Client: My target is an Lrp/AsnC family transcriptional regulator from a Gammaproteobacteria bacterium. What chemical problem does the site pose?

Consultant: It offers a strand edge, whose backbone needs hydrogen-bond partners, beside a largely oily helical surface that includes a glutamate. A binder has to replace the water along that edge while fitting its side chains to the mixed surface around it.

Client: The target sequence is: MTQLDRLDISILRYLQENSSISIQDLGAKVGLSATPCWRRVKRLQNEGLIRKQVALLDAKLLELDVNVFVHVKLTEHSDEVLKMFEESVANIPEVVECYSVSGDTDFLLRIVVADVATYETLLYKKLIRLREVGTLNSMFALRQVKYTTELPLAPVTAPR

My starting minibinder, 78 residues long, is: MSELLRRLERDYRLFRIYVFPVRSARGNVHIFIRYYLPIPGTGRYLYLVQQWRRGELVAERVYSTDDLFRIIEMEIVD

Structure prediction before any mutation:
Amino acid sequence: MTQLDRLDISILRYLQENSSISIQDLGAKVGLSATPCWRRVKRLQNEGLIRKQVALLDAKLLELDVNVFVHVKLTEHSDEVLKMFEESVANIPEVVECYSVSGDTDFLLRIVVADVATYETLLYKKLIRLREVGTLNSMFALRQVKYTTELPLAPVTAPR
Amino acid sequence: MSELLRRLERDYRLFRIYVFPVRSARGNVHIFIRYYLPIPGTGRYLYLVQQWRRGELVAERVYSTDDLFRIIEMEIVD
């Protein structure tokens, strides 16, 4: 039903690189004229495979130089405490990613701030004050070796 | 101590903060263990251990790798 063919996968690949590409140029790259290319893009949008289109900003030029990865262990493992933490995190804009993880901790956060002093203020004034939080292990990224929003499409199977 | 703190700010890079609460007679104290790596080249880590109560720093001490075992003996400030 929602099986992707090779043209769909090719369209998604090009759109991940440049979503401002014209339908004419996208069609030329995948071997379609504009009308059938446009129909495929609309279908992929309507099916939710293309969730939204946004600009990617350069954090360094914006002086958002610090990435912190935080392992969080909660005080207990109840559904109520989990939901409390999730709601608290939703209200902290500096948290750009939050994962429930397996292992010895409960969540992994990625936090973006301008500098270390700003992170320490956030840590002291917000994070340790959350009643549901037990321990916090903050690890500062030293160098961003790789970052991409592109998903690996090779494992995505197309009908032959 | 204060000389070593100045060296931490100048010659070292903070790369990890581990925070946990400890109960004391006067309420919870949060322990911050701040991990520092020397900036040029290789070297031993330094550890700044802080005790915070109700938003106030109440104690701090720098440990070297050689002194790290002594963190266990740290007295919680009332």

Consultant: The binder's first strand pairs with that edge, at target L136, S138 and F140. All structures and binding effects here are computed, not measured. Each step makes one swap in the reference, meaning the best design so far.

Client: Binder V19, in the first strand, rests against target L123 and pairs with the backbone of L136. Briefly: V19F and binding?

Consultant: Impairs it, by prediction. The variant can't be placed reliably on the target, so its contacts are unknown. The ring may be too bulky for the space that valine fills.

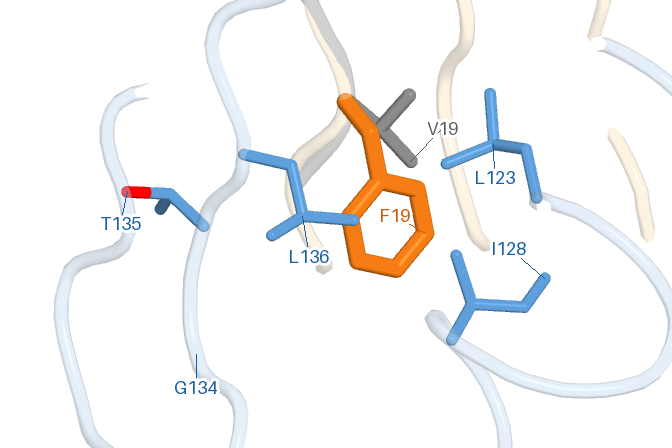
V19F beside target L123, I128 and L136, with the old side chain gray, the new one orange and target residues blue. Each close-up shows one of several predicted models, with close polar atoms joined by dashes; some don't hold up in repeat predictions, and the text doesn't count them.

Client: Binder P21, further along that strand, only grazes target G134. I only have budget for variants that improve binding. Does P21R qualify?

Consultant: It qualifies; predicted binding goes up, and this becomes the reference. R21 hydrogen-bonds to the backbone of target V133, while binder E9 now lies near the like-charged target E120. Arginine probably helps by bringing hydrogen-bond donors, which proline lacks entirely.

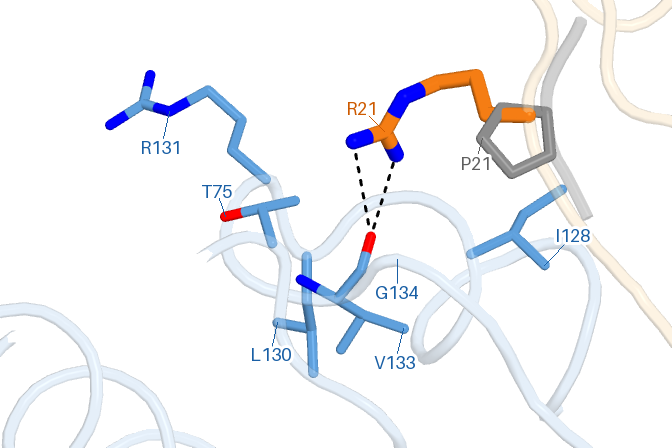
P21R with target I128, L130, R131, V133 and G134.

Client: Is R21M, which replaces the arginine bonded to target V133, an improvement over the reference?

Consultant: No, it's predicted to be a long way backward, and no dependable bound arrangement emerges. Methionine is long and flexible too, so arginine's polar tip is likely what matters. R21 stays.

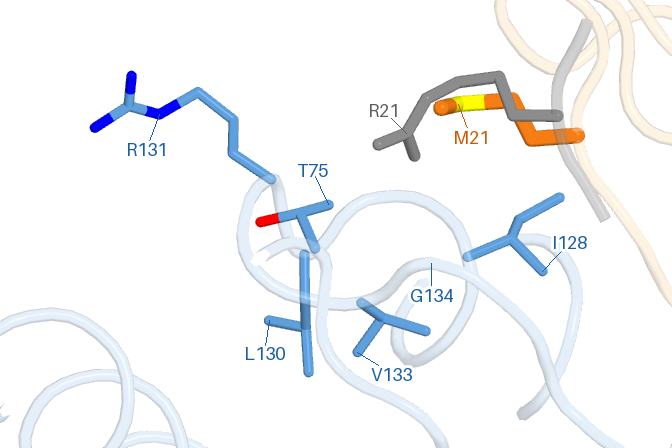
R21M with target I128, L130, R131, V133 and G134.

Client: Binder F20, in the first strand, lies against target T135. What does F20E do to binding?

Consultant: Improves it greatly in the model, making a new reference. E20 only brushes target G134 and T135, but its strand neighbours gain contacts: F15 with target L142, I17 with target Y119, and V19 with target L136. Binder H30 and F32 let go of target I128, and F32 of target L123 too. A polar side chain of modest length may let the strand settle better than the ring does.

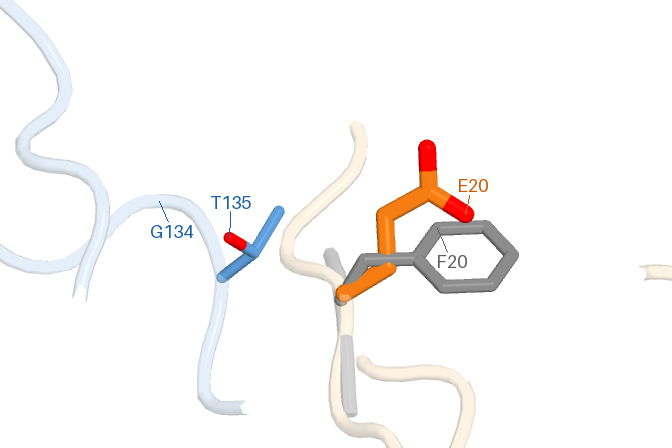
F20E next to target G134 and T135.

Client: Binder L14, in the loop before that strand, touches target F140. Does L14W earn a place in my budget?

Consultant: It doesn't; computed binding drops sharply. Tryptophan touches target V116 as well as F140, but binder I33 loses target I128. The large ring probably shifts the binder out of register with the surface.

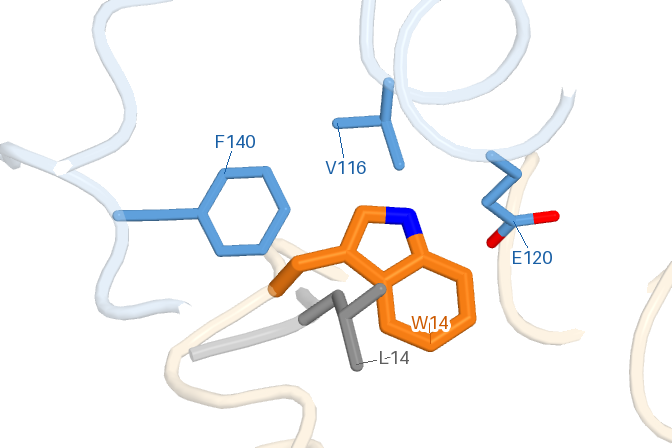
L14W among target V116, E120 and F140.

Client: Binder R16, in the first strand, hydrogen-bonds to target N137 and lies along M139. Does R16D beat the reference?

Consultant: No, it's a large predicted setback. Aspartate still touches target M139 but loses the N137 bond. Some contacts form elsewhere, yet the three that neighbouring residues gained with F20E disappear. The short acid presumably can't match arginine's reach or its donors.

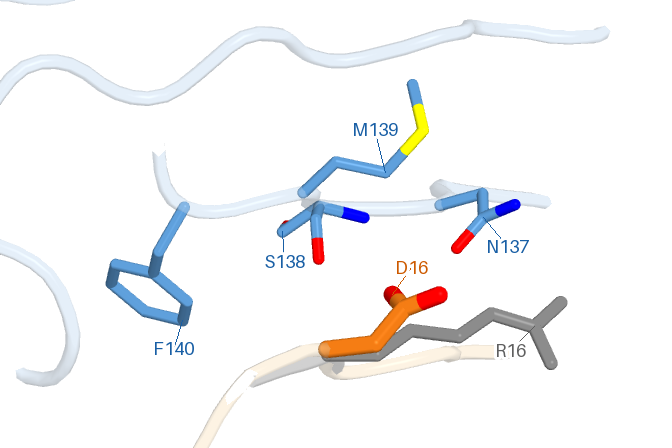
R16D opposite target N137, S138, M139 and F140.

Client: Back to binder L14, against target F140. L14V and binding?

Consultant: No real effect is predicted, so leucine stays. Valine touches target V116 and F140, and binder I33 again loses target I128. Tryptophan shows the same pattern, so that lost contact alone can't explain its penalty; bulk seems likelier.

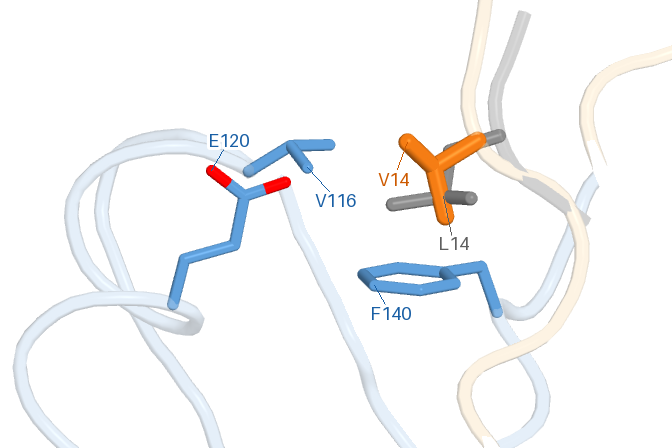
L14V among target V116, E120 and F140.

Client: Binder E9, in the first helix, sits near target E120, acid beside acid. Does E9D qualify for funding?

Consultant: It doesn't; expected binding goes far down. Aspartate remains near the same negative charge, and the contacts don't explain the loss.

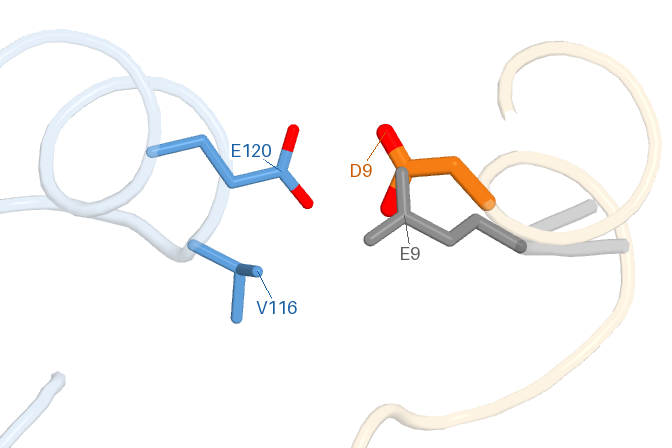
E9D near target V116 and E120.

Client: Binder Y47, in the third strand, makes no lasting contact with the target. Is Y47V an improvement?

Consultant: Yes, a predicted improvement, and it joins the reference. Valine has no consistent target partner either. Its branched side chain favours strands and might help the binder's own fold, but that is conjecture.

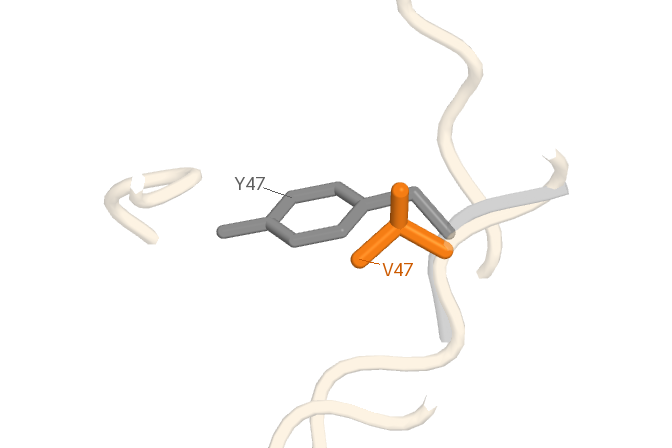
Y47V, with no target residue near enough to draw.

Client: Binder E20 now rests on target T135. Briefly, E20Q?

Consultant: No appreciable effect on modelled binding, so E20 stays. Glutamine keeps that contact with a similar shape, which suggests the negative charge itself is dispensable.

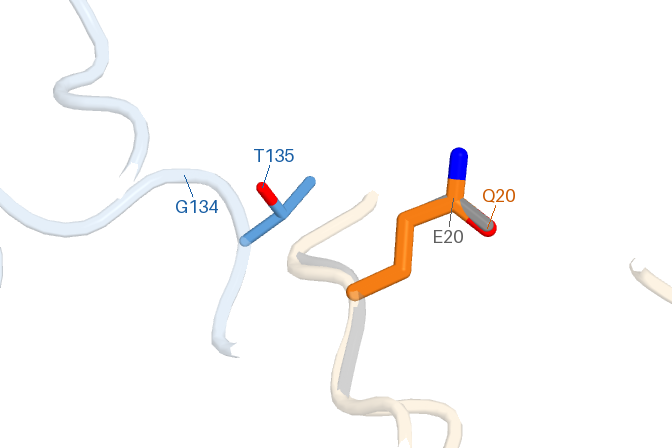
E20Q next to target G134 and T135.

Client: E20K reverses the charge at that same contact with target T135. Is it worth my budget?

Consultant: It isn't; predicted binding falls steeply. Lysine still touches T135, but binder F15 loses target L142, binder V19 loses its packing against target L136, and binder R21 trades a bond to the backbone of target I128 for one to R131. With glutamine tolerated, lysine's positive charge or extra length may be disturbing the strand.

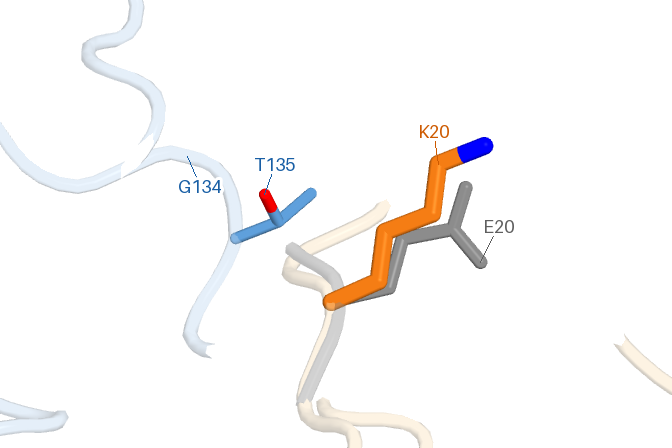
E20K next to target G134 and T135.

Client: Binder F15, in the first strand, pairs with the backbone of target F140 and leans on L142. Does F15A improve on the reference?

Consultant: No, it's computed to be on par, and F15 stays. Alanine only skims target S138, M139 and F140, so the ring apparently adds little.

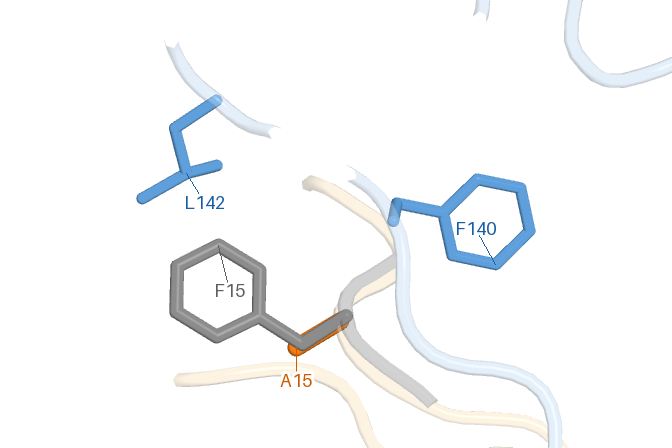
F15A beside target F140 and L142.

Client: Binder V19 now nestles among target L123, I128 and L136. V19E and binding?

Consultant: Impairs it severely, by prediction. Glutamate keeps the backbone bond to target L136 and still touches L123 and L136, but loses I128. Burying a charge among oily side chains is probably costly.

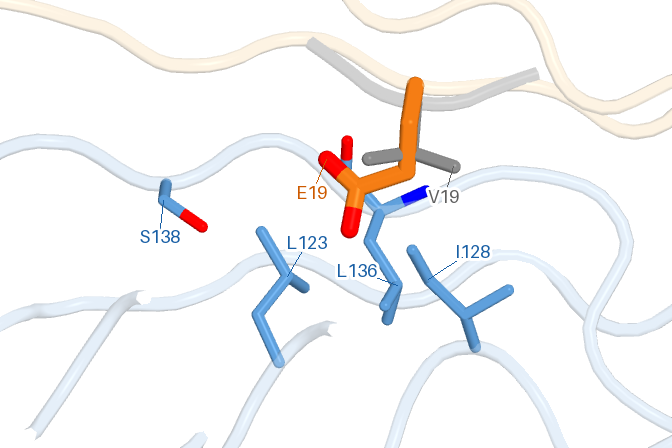
V19E among target L123, I128, L136 and S138.

Client: Binder D11, in the first helix, has no regular partner on the target. Does D11N make the budget?

Consultant: It doesn't; predicted binding is flat, so D11 stays. Asparagine finds no partner either, and the charge here seems unimportant.

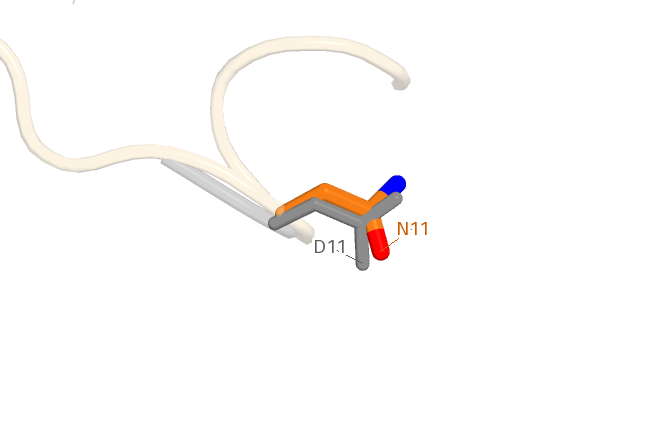
D11N, with no target residue within drawing range.

Client: Binder R13, in the loop before the first strand, lightly brushes target A141 and L142. Is R13V an improvement?

Consultant: No, the model puts it far behind. Valine makes no stable contact. Binder F15, R16 and V19 lose their packing with target L142, M139 and I128 respectively, while binder H30 and F32 regain I128. The loop may help position the strand, despite touching so little itself.

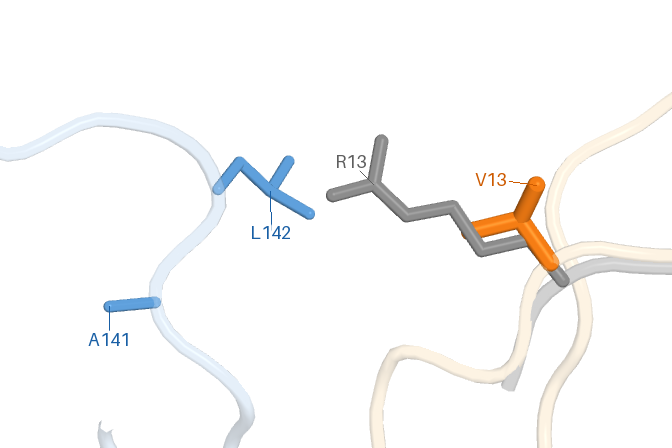
R13V near target A141 and L142.

Client: E9S removes the binder's acid next to target E120. Does it qualify?

Consultant: It doesn't; computed binding goes down. Serine has no persistent target contact. Relieving repulsion ought to help, yet both shorter residues fare worse, so glutamate may support the binder's helix, a shape that serine and aspartate favour less.

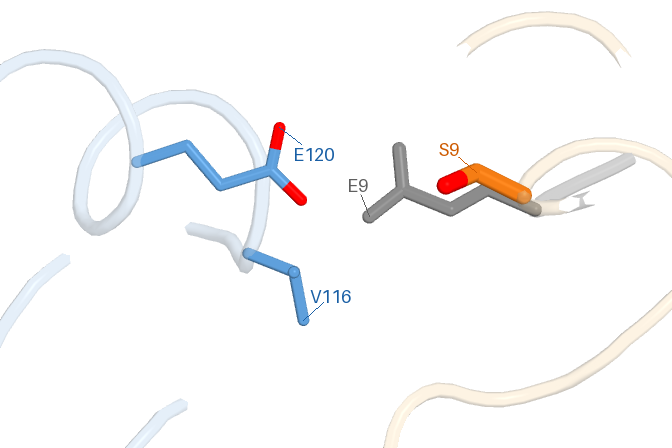
E9S near target V116 and E120.

Client: Binder L14 now touches both target V116 and F140. What does L14Y do to binding?

Consultant: Impairs it, in the prediction. Tyrosine keeps both contacts and adds a hydrogen bond to target E120. As with tryptophan, the cost of fitting a ring probably outweighs the added contact.

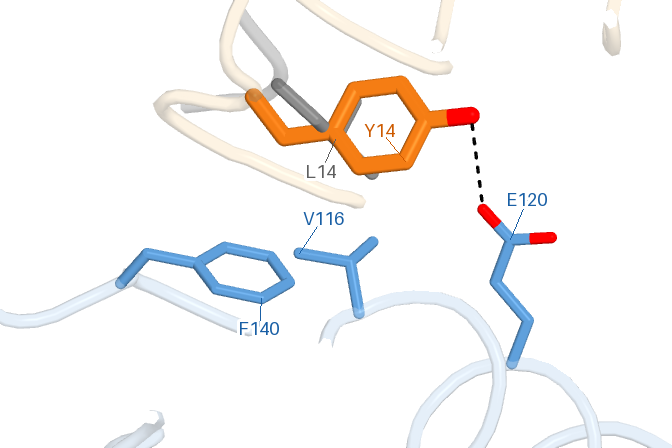
L14Y among target V116, E120 and F140.

Client: Which design comes out best overall?

Consultant: The one carrying P21R, F20E and Y47V, which is predicted to bind far better than the start, with a confidently modelled interface. Its sequence is: MSELLRRLERDYRLFRIYVERVRSARGNVHIFIRYYLPIPGTGRYLVLVQQWRRGELVAERVYSTDDLFRIIEMEIVD

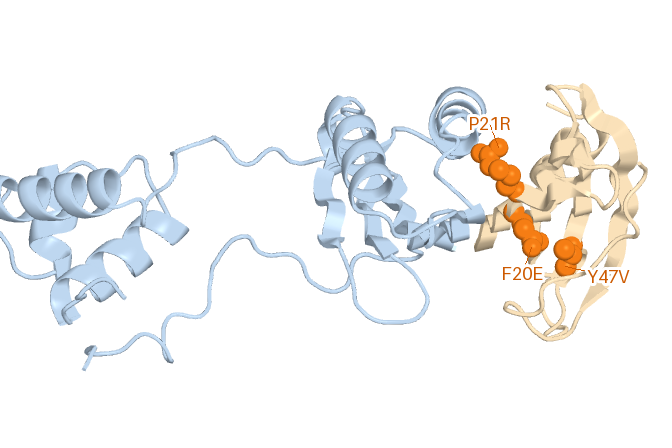
The whole final complex, with the target pale blue, the binder pale orange and side chains that differ from the start as orange spheres.

Client: So what does this target want from a binder?

Consultant: The predictions favour a strand paired along its edge, with binder F15, I17, V19 and R21 bonding backbone to backbone with target F140, S138, L136 and G134 respectively. Aliphatic side chains cover the oily surface: binder I17 against target Y119, L123 and F140, and binder V19 against target L123, I128 and L136. From the second strand, binder I31, I33 and Y35 add contacts around target Y124 and I128.

They also favour arginine at binder position 16, reaching target N137, and at 21, bonding to the backbone of target I128, L130 and V133. Binder position 20 suits glutamate or glutamine, 14 suits leucine or valine, and the ring at 15 looks optional. Keep binder E9, R13 and V47, although direct contacts don't explain their value. Avoid rings at 14, 19 and 20, acids at 16 and 19, lysine at 20, and proline or methionine at 21.